Substitutions in a nanobody designed against a DUF6508 protein

The target is a DUF6508 domain-containing protein from Acetoanaerobium, possibly a single domain of it.

Target sequence: MNNKDKKQLLINLHVPNTEYKHEVFYKALQEMDDLIGDYSKYFIDMDVDKALELTATANYELCCALLTLTLREDYWSEGSFEERYKAGQIMDIVNRMIELLE

Starting nanobody, numbered sequentially along the chain: QVQLVESGGGLVQPGGSLRLSCAASGSDIVFDAEGWYRQAPGEQRESVASMDLGGLTRYADSVKGRFTISRDNAKNTVALQMNSLKPEDTAVYYCHAFGEGTGDPENYWGQGTQVTVSS

In silico complex, binder last:
Amino acid sequence: MNNKDKKQLLINLHVPNTEYKHEVFYKALQEMDDLIGDYSKYFIDMDVDKALELTATANYELCCALLTLTLREDYWSEGSFEERYKAGQIMDIVNRMIELLE
Amino acid sequence: QVQLVESGGGLVQPGGSLRLSCAASGSDIVFDAEGWYRQAPGEQRESVASMDLGGLTRYADSVKGRFTISRDNAKNTVALQMNSLKPEDTAVYYCHAFGEGTGDPENYWGQGTQVTVSS
């Protein structure tokens, strides 16, 4: 998928639809081929909250790792994705990704 | 057949400390994450602390600064150090592990250990 199509897909995540957000974000990242299965290598022995502070200065690859992290975390920390979405942390990552795509 | 066995629960006064331990046996499966949940009577279970394969940690807001999760890879154990305990921490604590193994997501649960914080 080229950067123009990725950018549009990421912009479409801003639609105010309150239906289940986790699956929508997962499918978007999967369709872009930007899921980073080994995301954990970017955050060795780190606190998740500390890792999310990196968003503001992250490059595109680190953003993909951060978003993958938040999607995977919910599998073993039930409700975490919704909490981070409500805190604006998920959309901060998405907006940074849009910024980095030309 | 994976088995998770908790230990270290008990009765403690407010302000006290306990250390929970969880031993995994019965497989060489590498878990994507391990952690602790708790459930008080009449409440939904909640995630307390977790650690993924890279050592990335997460804590519930109610326990940050008081609880510490750690892992001993040589002994295949995960521990929860609980300091400054409060009556609100009273619950059954469950060891939890998550892994996809051969591509199927699997959750593994211990039997639970009671923690009671009471004066």

Every structure and every effect on binding described here comes from computational prediction rather than laboratory measurement.

1. Introducing T57I brings a large predicted decline in binding relative to the parent, the best design so far and here the starting nanobody. Binder T57, in CDR2, forms backbone-to-backbone hydrogen bonds with target M46 and V48, whereas the variant cannot be placed on the target with confidence. Isoleucine retains the backbone groups and the branched shape, so these bonds do not explain the loss, and the threonine hydroxyl or its smaller size may matter. The parent is kept.

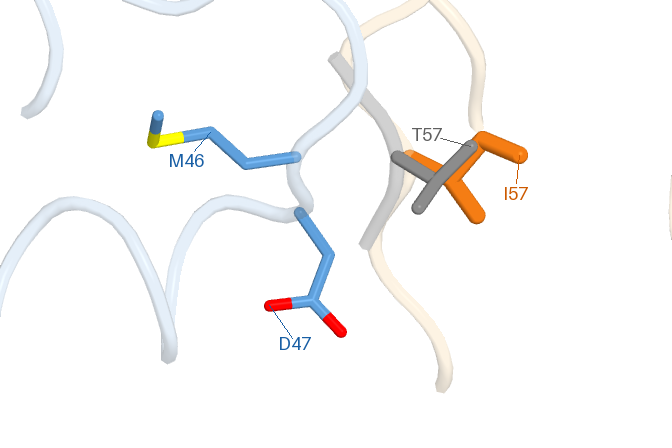
T57I is shown beside target M46 and D47, with the old side chain in gray, the new one in orange and target residues in blue. Here and below, any dashes link polar atoms that lie close in one sampled model; some don't hold up in repeat predictions, and the text doesn't count them.

2. Adding A33S and L56S to the binder should make binding far weaker. In the parent, A33 in CDR1 rests against target W76, and L56 in CDR2 sits among target F43, M46, V48 and L69. The variant has no reliable binding geometry. Serine plausibly offers too little nonpolar surface for the patch around binder position 56, although the two substitutions cannot be judged separately. Neither is retained.

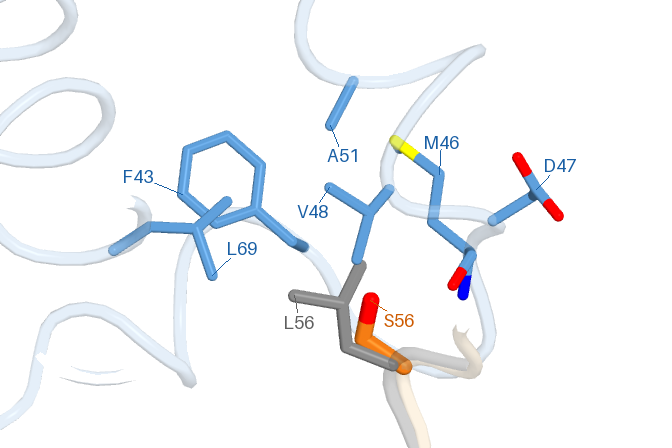
L56S, laid onto the parent's pose, is shown with target F43, M46, V48 and L69.

3. With S50K, the binder likely ranks far below the parent. Binder S50, in CDR2, hydrogen-bonds to target S77, and with lysine in its place the arrangement of the complex becomes uncertain. Target E73 and E78 might seem attractive partners for a positive charge, but a site suited to a short hydroxyl probably lacks room for so long a side chain. Serine stays.

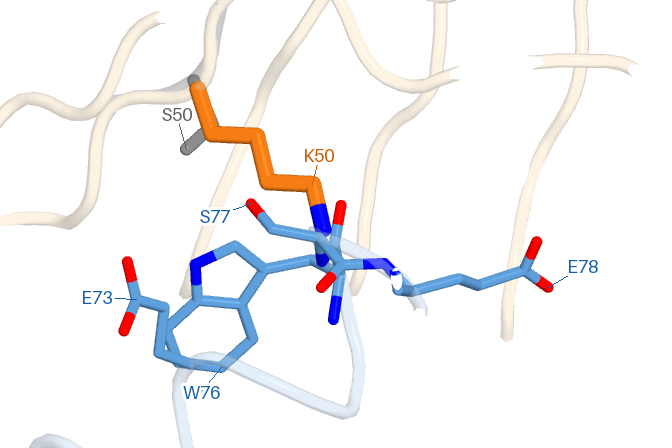
S50K, laid onto the parent's pose, is shown with target E73, W76, S77 and E78.

4. For the T102G variant, predicted affinity for the target is higher than the parent's. Binder position 102 lies in CDR3 and makes no persistent target contact as either threonine or glycine, so the contacts do not account for the gain. Glycine permits backbone angles that threonine disfavours, which may let the loop settle more easily. This variant becomes the parent.

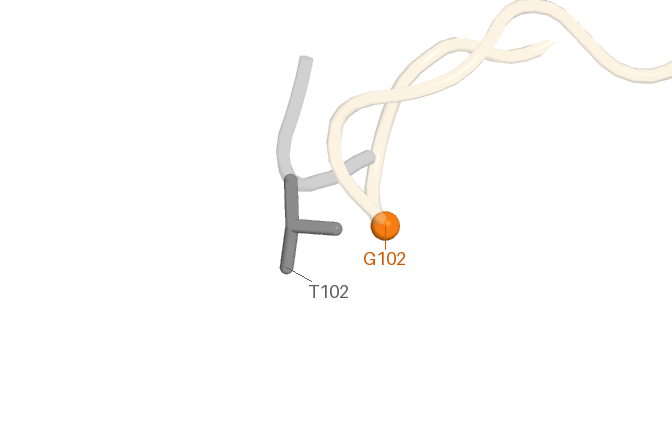
T102G is shown with no target residue close enough to be drawn.

5. Under the G54L substitution, interaction with the target is predicted to be strongly disfavoured. Binder G54, in CDR2, makes a backbone-to-backbone hydrogen bond with target D45, while the variant finds no dependable orientation. Glycine can turn sharply and approach another chain closely, and a side chain here may distort the loop or crowd its surroundings. The parent, carrying T102G alone, is unchanged.

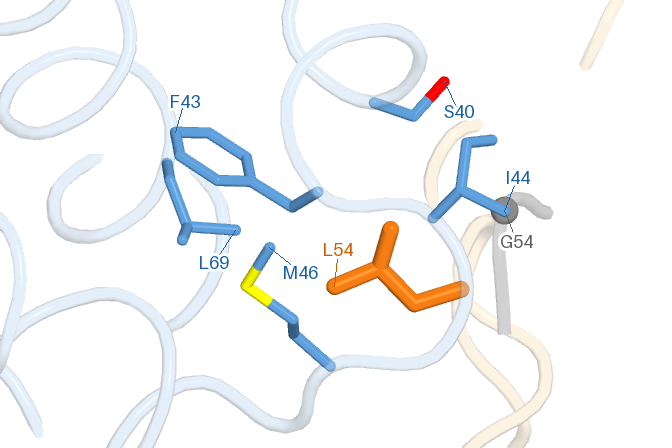
G54L is shown with target S40, F43, I44, M46 and L69.

6. Introducing D52T gives a steep decline in predicted binding. Binder D52, in CDR2, hydrogen-bonds to target Y39, whereas threonine lies against target W76 instead. The change spreads: binder S50 gives up its hydrogen bond to target S77 and now touches W76 and bonds to its backbone, binder S47 gains a hydrogen bond to S77, and binder D32 loses its salt bridge with target R72. The new contacts apparently fail to compensate for the network that aspartate supports, and D52 is kept.

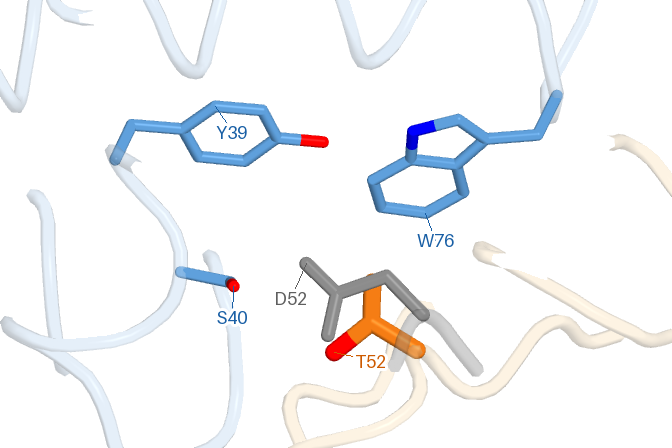
D52T is shown with target Y39, S40 and W76.

7. Adding D52E and G54D together should weaken binding greatly. Neither the parent's bond from binder D52 to target Y39 nor that from binder G54 to target D45 can be confirmed, because the variant's placement is unreliable. Glutamate preserves the charge at position 52 but reaches further, while aspartate adds bulk and negative charge at position 54, near an acidic target loop. Either could be responsible, and both are discarded.

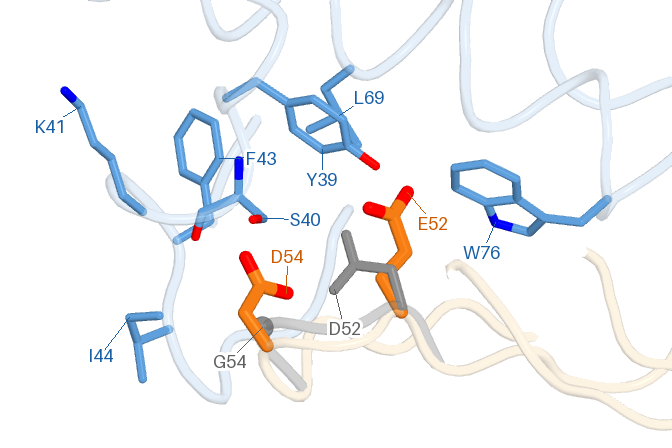
G54D and D52E, laid onto the parent's pose, are shown with target Y39, S40, F43 and I44.

8. With G55A, the binder is expected to rank well below the parent. Binder G55, in CDR2, only grazes target D45 and M46, yet adding a methyl group leaves the complex without a well-defined geometry. Such slight contact hardly explains the size of the loss. More probably, this glycine allows a turn that positions its neighbours G54 and L56, and it remains in the design.

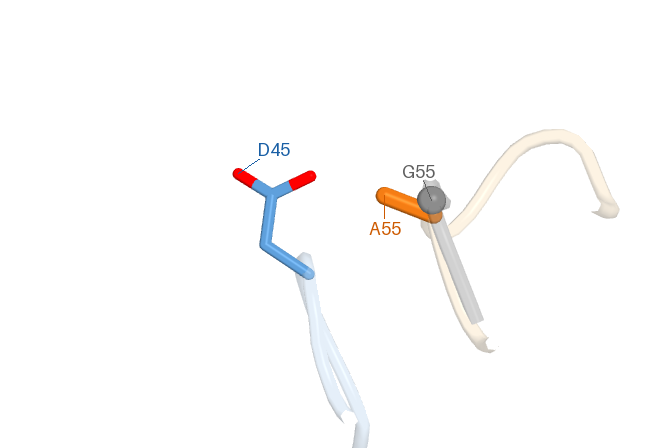
G55A, laid onto the parent's pose, is shown beside target D45.

9. For the variant combining D52Y and F98V, predicted affinity is much lower than the parent's. Binder D52 ordinarily bonds to target Y39, and F98 in CDR3 lies against target Y75 and W76. No trustworthy arrangement emerges for the variant. Tyrosine replaces a compact carboxylate with a bulky ring, and valine removes an aromatic surface from an aromatic patch, but their shares of the loss are unknown. The parent stands.

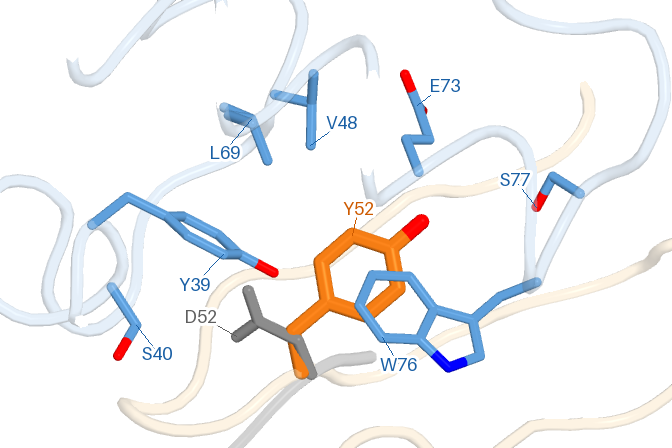
D52Y is shown with target Y39, S40, E73, W76 and S77.

10. With G54V and N107L both present, the modelled interaction is heavily disfavoured. In the parent, binder G54 bonds to the backbone of target D45, and N107 in CDR3 just brushes target Y75. The variant's position on the target is unresolved. Branched valine may suit position 54 as poorly as leucine does, although an effect of N107L cannot be excluded. Neither is carried forward.

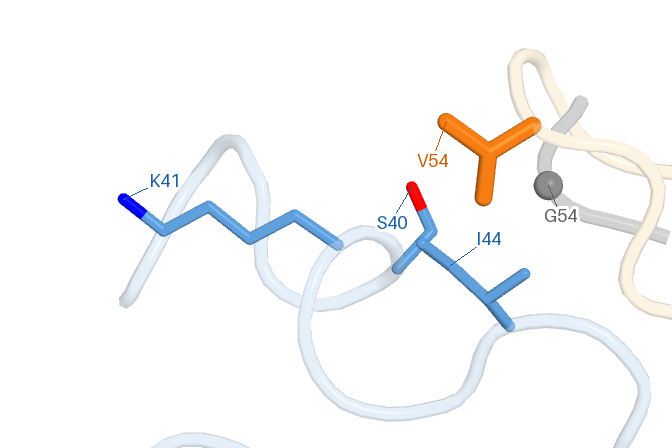
G54V is shown with target S40, K41 and I44.

11. Introducing T57M produces a large drop in predicted binding. The backbone pairing of binder T57 with target M46 and V48 can no longer be established, as the complex is poorly defined. Flexible methionine thus fares badly where branched isoleucine also does. Both are larger than threonine and lack its hydroxyl, which suggests that a small polar residue helps hold this backbone in place. T57 is retained.

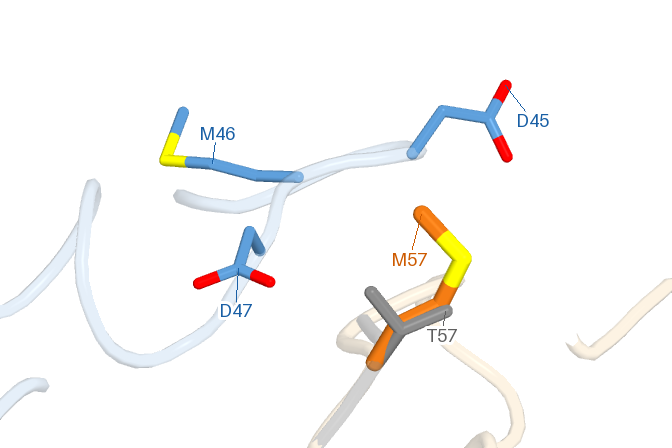
T57M, laid onto the parent's pose, is shown with target D45, M46 and D47.

12. Adding D32N and P105F to the binder should make binding tighter. Binder D32, in CDR1, forms a salt bridge with target R72, whereas neutral asparagine only lightly touches R72 and W76. In CDR3, P105 has no lasting target contact, but phenylalanine settles against target Y75. The added aromatic packing may outweigh the lost bridge, especially as binder E100 still pairs with R72, though neither substitution is tested alone. Both join T102G in the new parent.

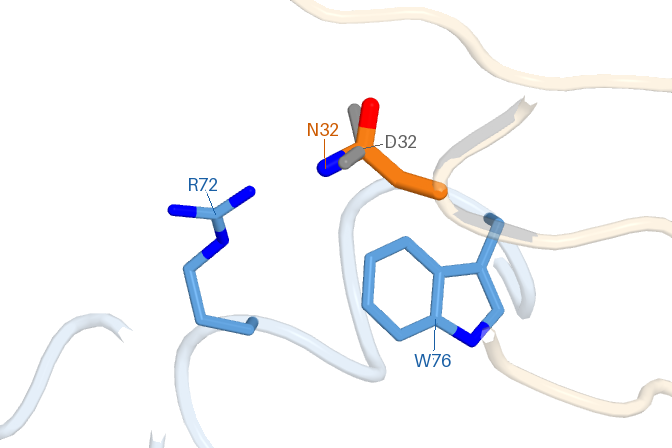
D32N is shown with target R72 and W76.

13. With L56H, the binder likely falls far behind the new parent. Binder L56 nestles among target F43, M46, V48 and L69, and the histidine variant cannot be positioned with any assurance. A flat, polar ring is probably a poor match for these nonpolar side chains. This substitution isolates position 56 and, in agreement with the serine of round 2, points to a need for hydrophobic packing. Leucine stays.

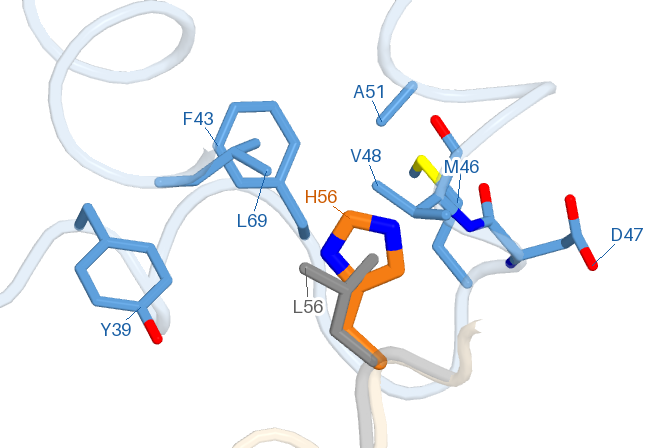
L56H, laid onto the parent's pose, is shown with target F43, M46, V48 and L69.

14. For the variant carrying G54L and N107H, computed affinity is far lower than the parent's. Binder G54 supplies the backbone bond to target D45 and N107 skims target Y75, but the variant gives no credible geometry in which to follow either contact. Since G54L is damaging alone in round 5, it could suffice here, leaving the effect of histidine unknown. Both are dropped.

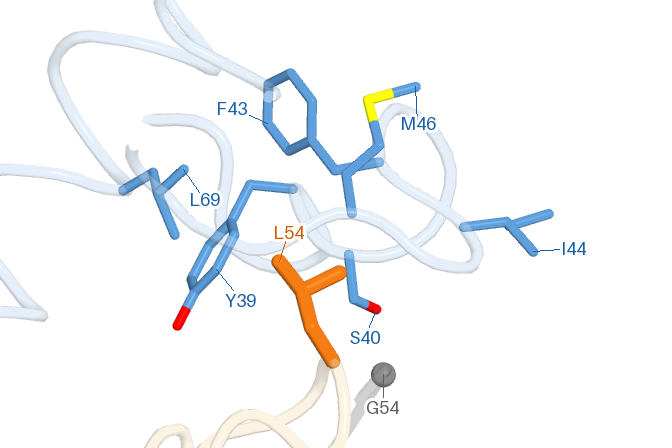
G54L is shown with target Y39, S40, F43 and I44.

15. Under the combination of G54F and F98V, interaction with the target is expected to be strongly disfavoured. The pair puts a large ring where binder G54 meets target D45 and removes the one with which binder F98 covers target Y75 and W76. How the variant would sit is unclear. F98V again accompanies a change at a sensitive CDR2 position, so its own cost remains undetermined. The parent is kept.

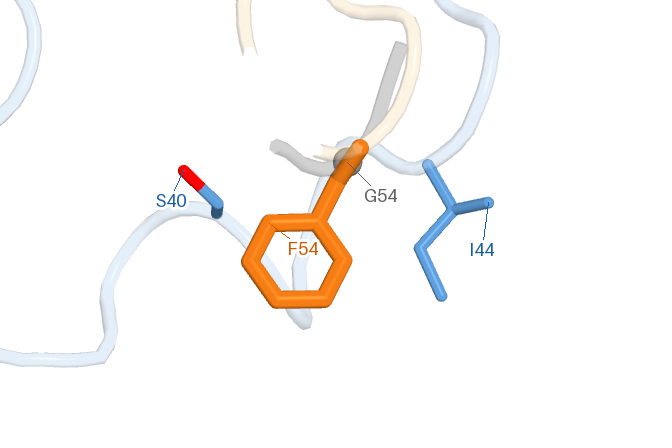
G54F is shown with target S40 and I44.

16. Introducing G54L with G101R leads to a marked fall in predicted binding. Binder G101, in CDR3, has no stable target contact in the parent, and the variant is too uncertainly placed to show whether arginine finds one or whether the bond from binder position 54 to target D45 survives. The leucine is the likelier cause, given round 5, and arginine provides no evident rescue. Neither is adopted.

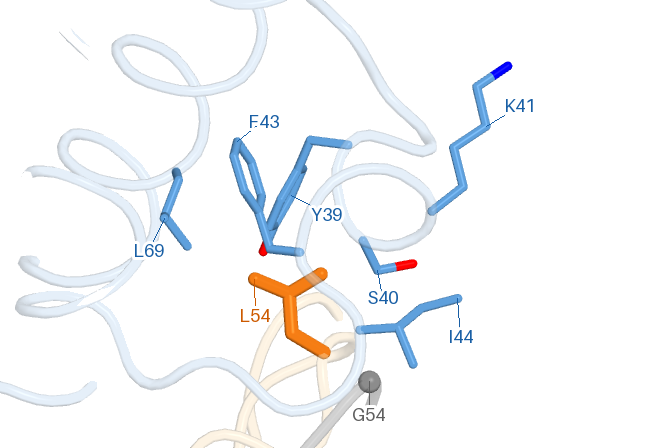
G54L is shown with target S40, K41, F43 and I44.

17. Adding L53D and G54L should make binding much weaker. In CDR2, binder L53 has no regular target contact, and aspartate only just reaches target S40. Binder L54 keeps the backbone bond to target D45 and leans on target S40, K41 and I44, while binder Y37 gains packing against target E78. However, binder D52 loses its hydrogen bond to target Y39. Leucine can therefore be accommodated in this variant, but perhaps only by disturbing the surrounding loop, and the extra contact brings no net benefit. The parent is unchanged.

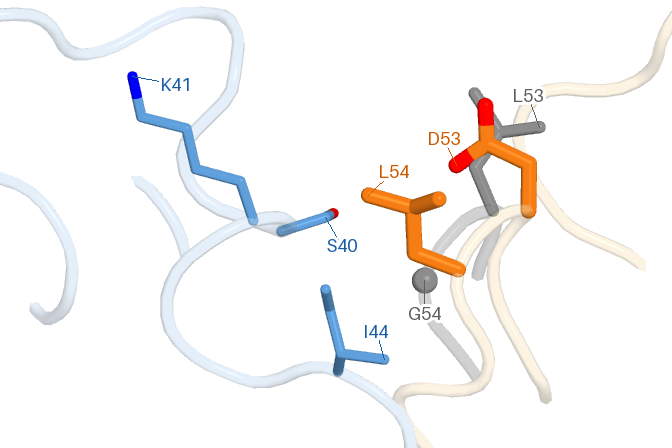
G54L and L53D are shown with target S40, K41 and I44.

18. With V30I and G54L, the binder likely ranks far beneath the parent. Binder V30, in CDR1, makes no sustained contact with the target, and isoleucine is a conservative replacement. The variant nevertheless lacks a convincing orientation, as with G54L alone. Losing the glycine that bonds to target D45 is the simplest explanation, and both substitutions are set aside.

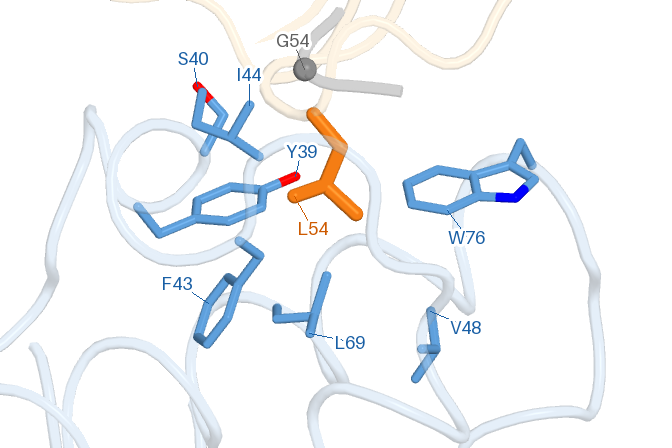
G54L is shown with target Y39, S40, F43 and I44.

19. For the variant pairing D52T with G54L, predicted affinity is far lower than the parent's. The substitutions alter the binder residues that bond to target Y39 and D45, respectively, and no secure placement results. Each is harmful alone, in rounds 6 and 5, and there is no sign that a smaller, neutral residue at position 52 makes room for leucine at 54. The parent is retained.

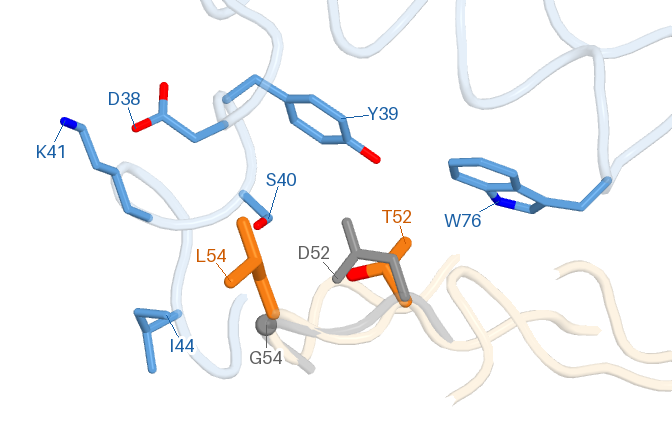
G54L and D52T, laid onto the parent's pose, are shown with target Y39, S40, I44 and W76.

The best design overall is that of round 12, carrying D32N, T102G and P105F. It is predicted to bind far better than the starting nanobody, with moderate confidence in the modelled interface.

Final sequence: QVQLVESGGGLVQPGGSLRLSCAASGSDIVFNAEGWYRQAPGEQRESVASMDLGGLTRYADSVKGRFTISRDNAKNTVALQMNSLKPEDTAVYYCHAFGEGGGDFENYWGQGTQVTVSS

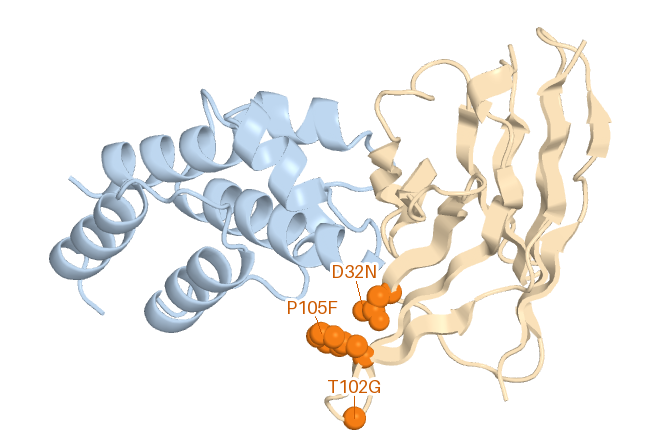
The whole final complex is shown with the target in pale blue, the binder in pale orange and the side chains that differ from the start as orange spheres.

Against this target, the predictions favour a closely fitted CDR2. The binder needs a short hydroxyl at S50 for target S77, a compact carboxylate at D52 for target Y39, and an aliphatic side chain at L56 for target F43, M46, V48 and L69. Binder G54 and T57 pair with the backbone of target D45, M46 and V48, apparently aided by G55 between them.

A second patch, around target Y75 and W76, is met by binder A33, H96, F98 and F105 and appears to suit aromatic packing. Framework Y37 bonds to the backbone of target W76 and E78, and framework S47 touches target S77. Binder R58, K64 and E100 form salt bridges with target E83, D49 and R72, respectively, although none is tested by substitution and R58 also lies near the like charge of target R84.

The predictions argue against side chains at binder positions 54 and 55, a long charged residue at 50, replacement of the aspartate at 52, polar residues at 56 and larger nonpolar ones at 57. They favour leaving CDR2 intact and seeking gains at the margins of the interface, with glycine at 102 and, as a pair, asparagine at 32 and phenylalanine at 105.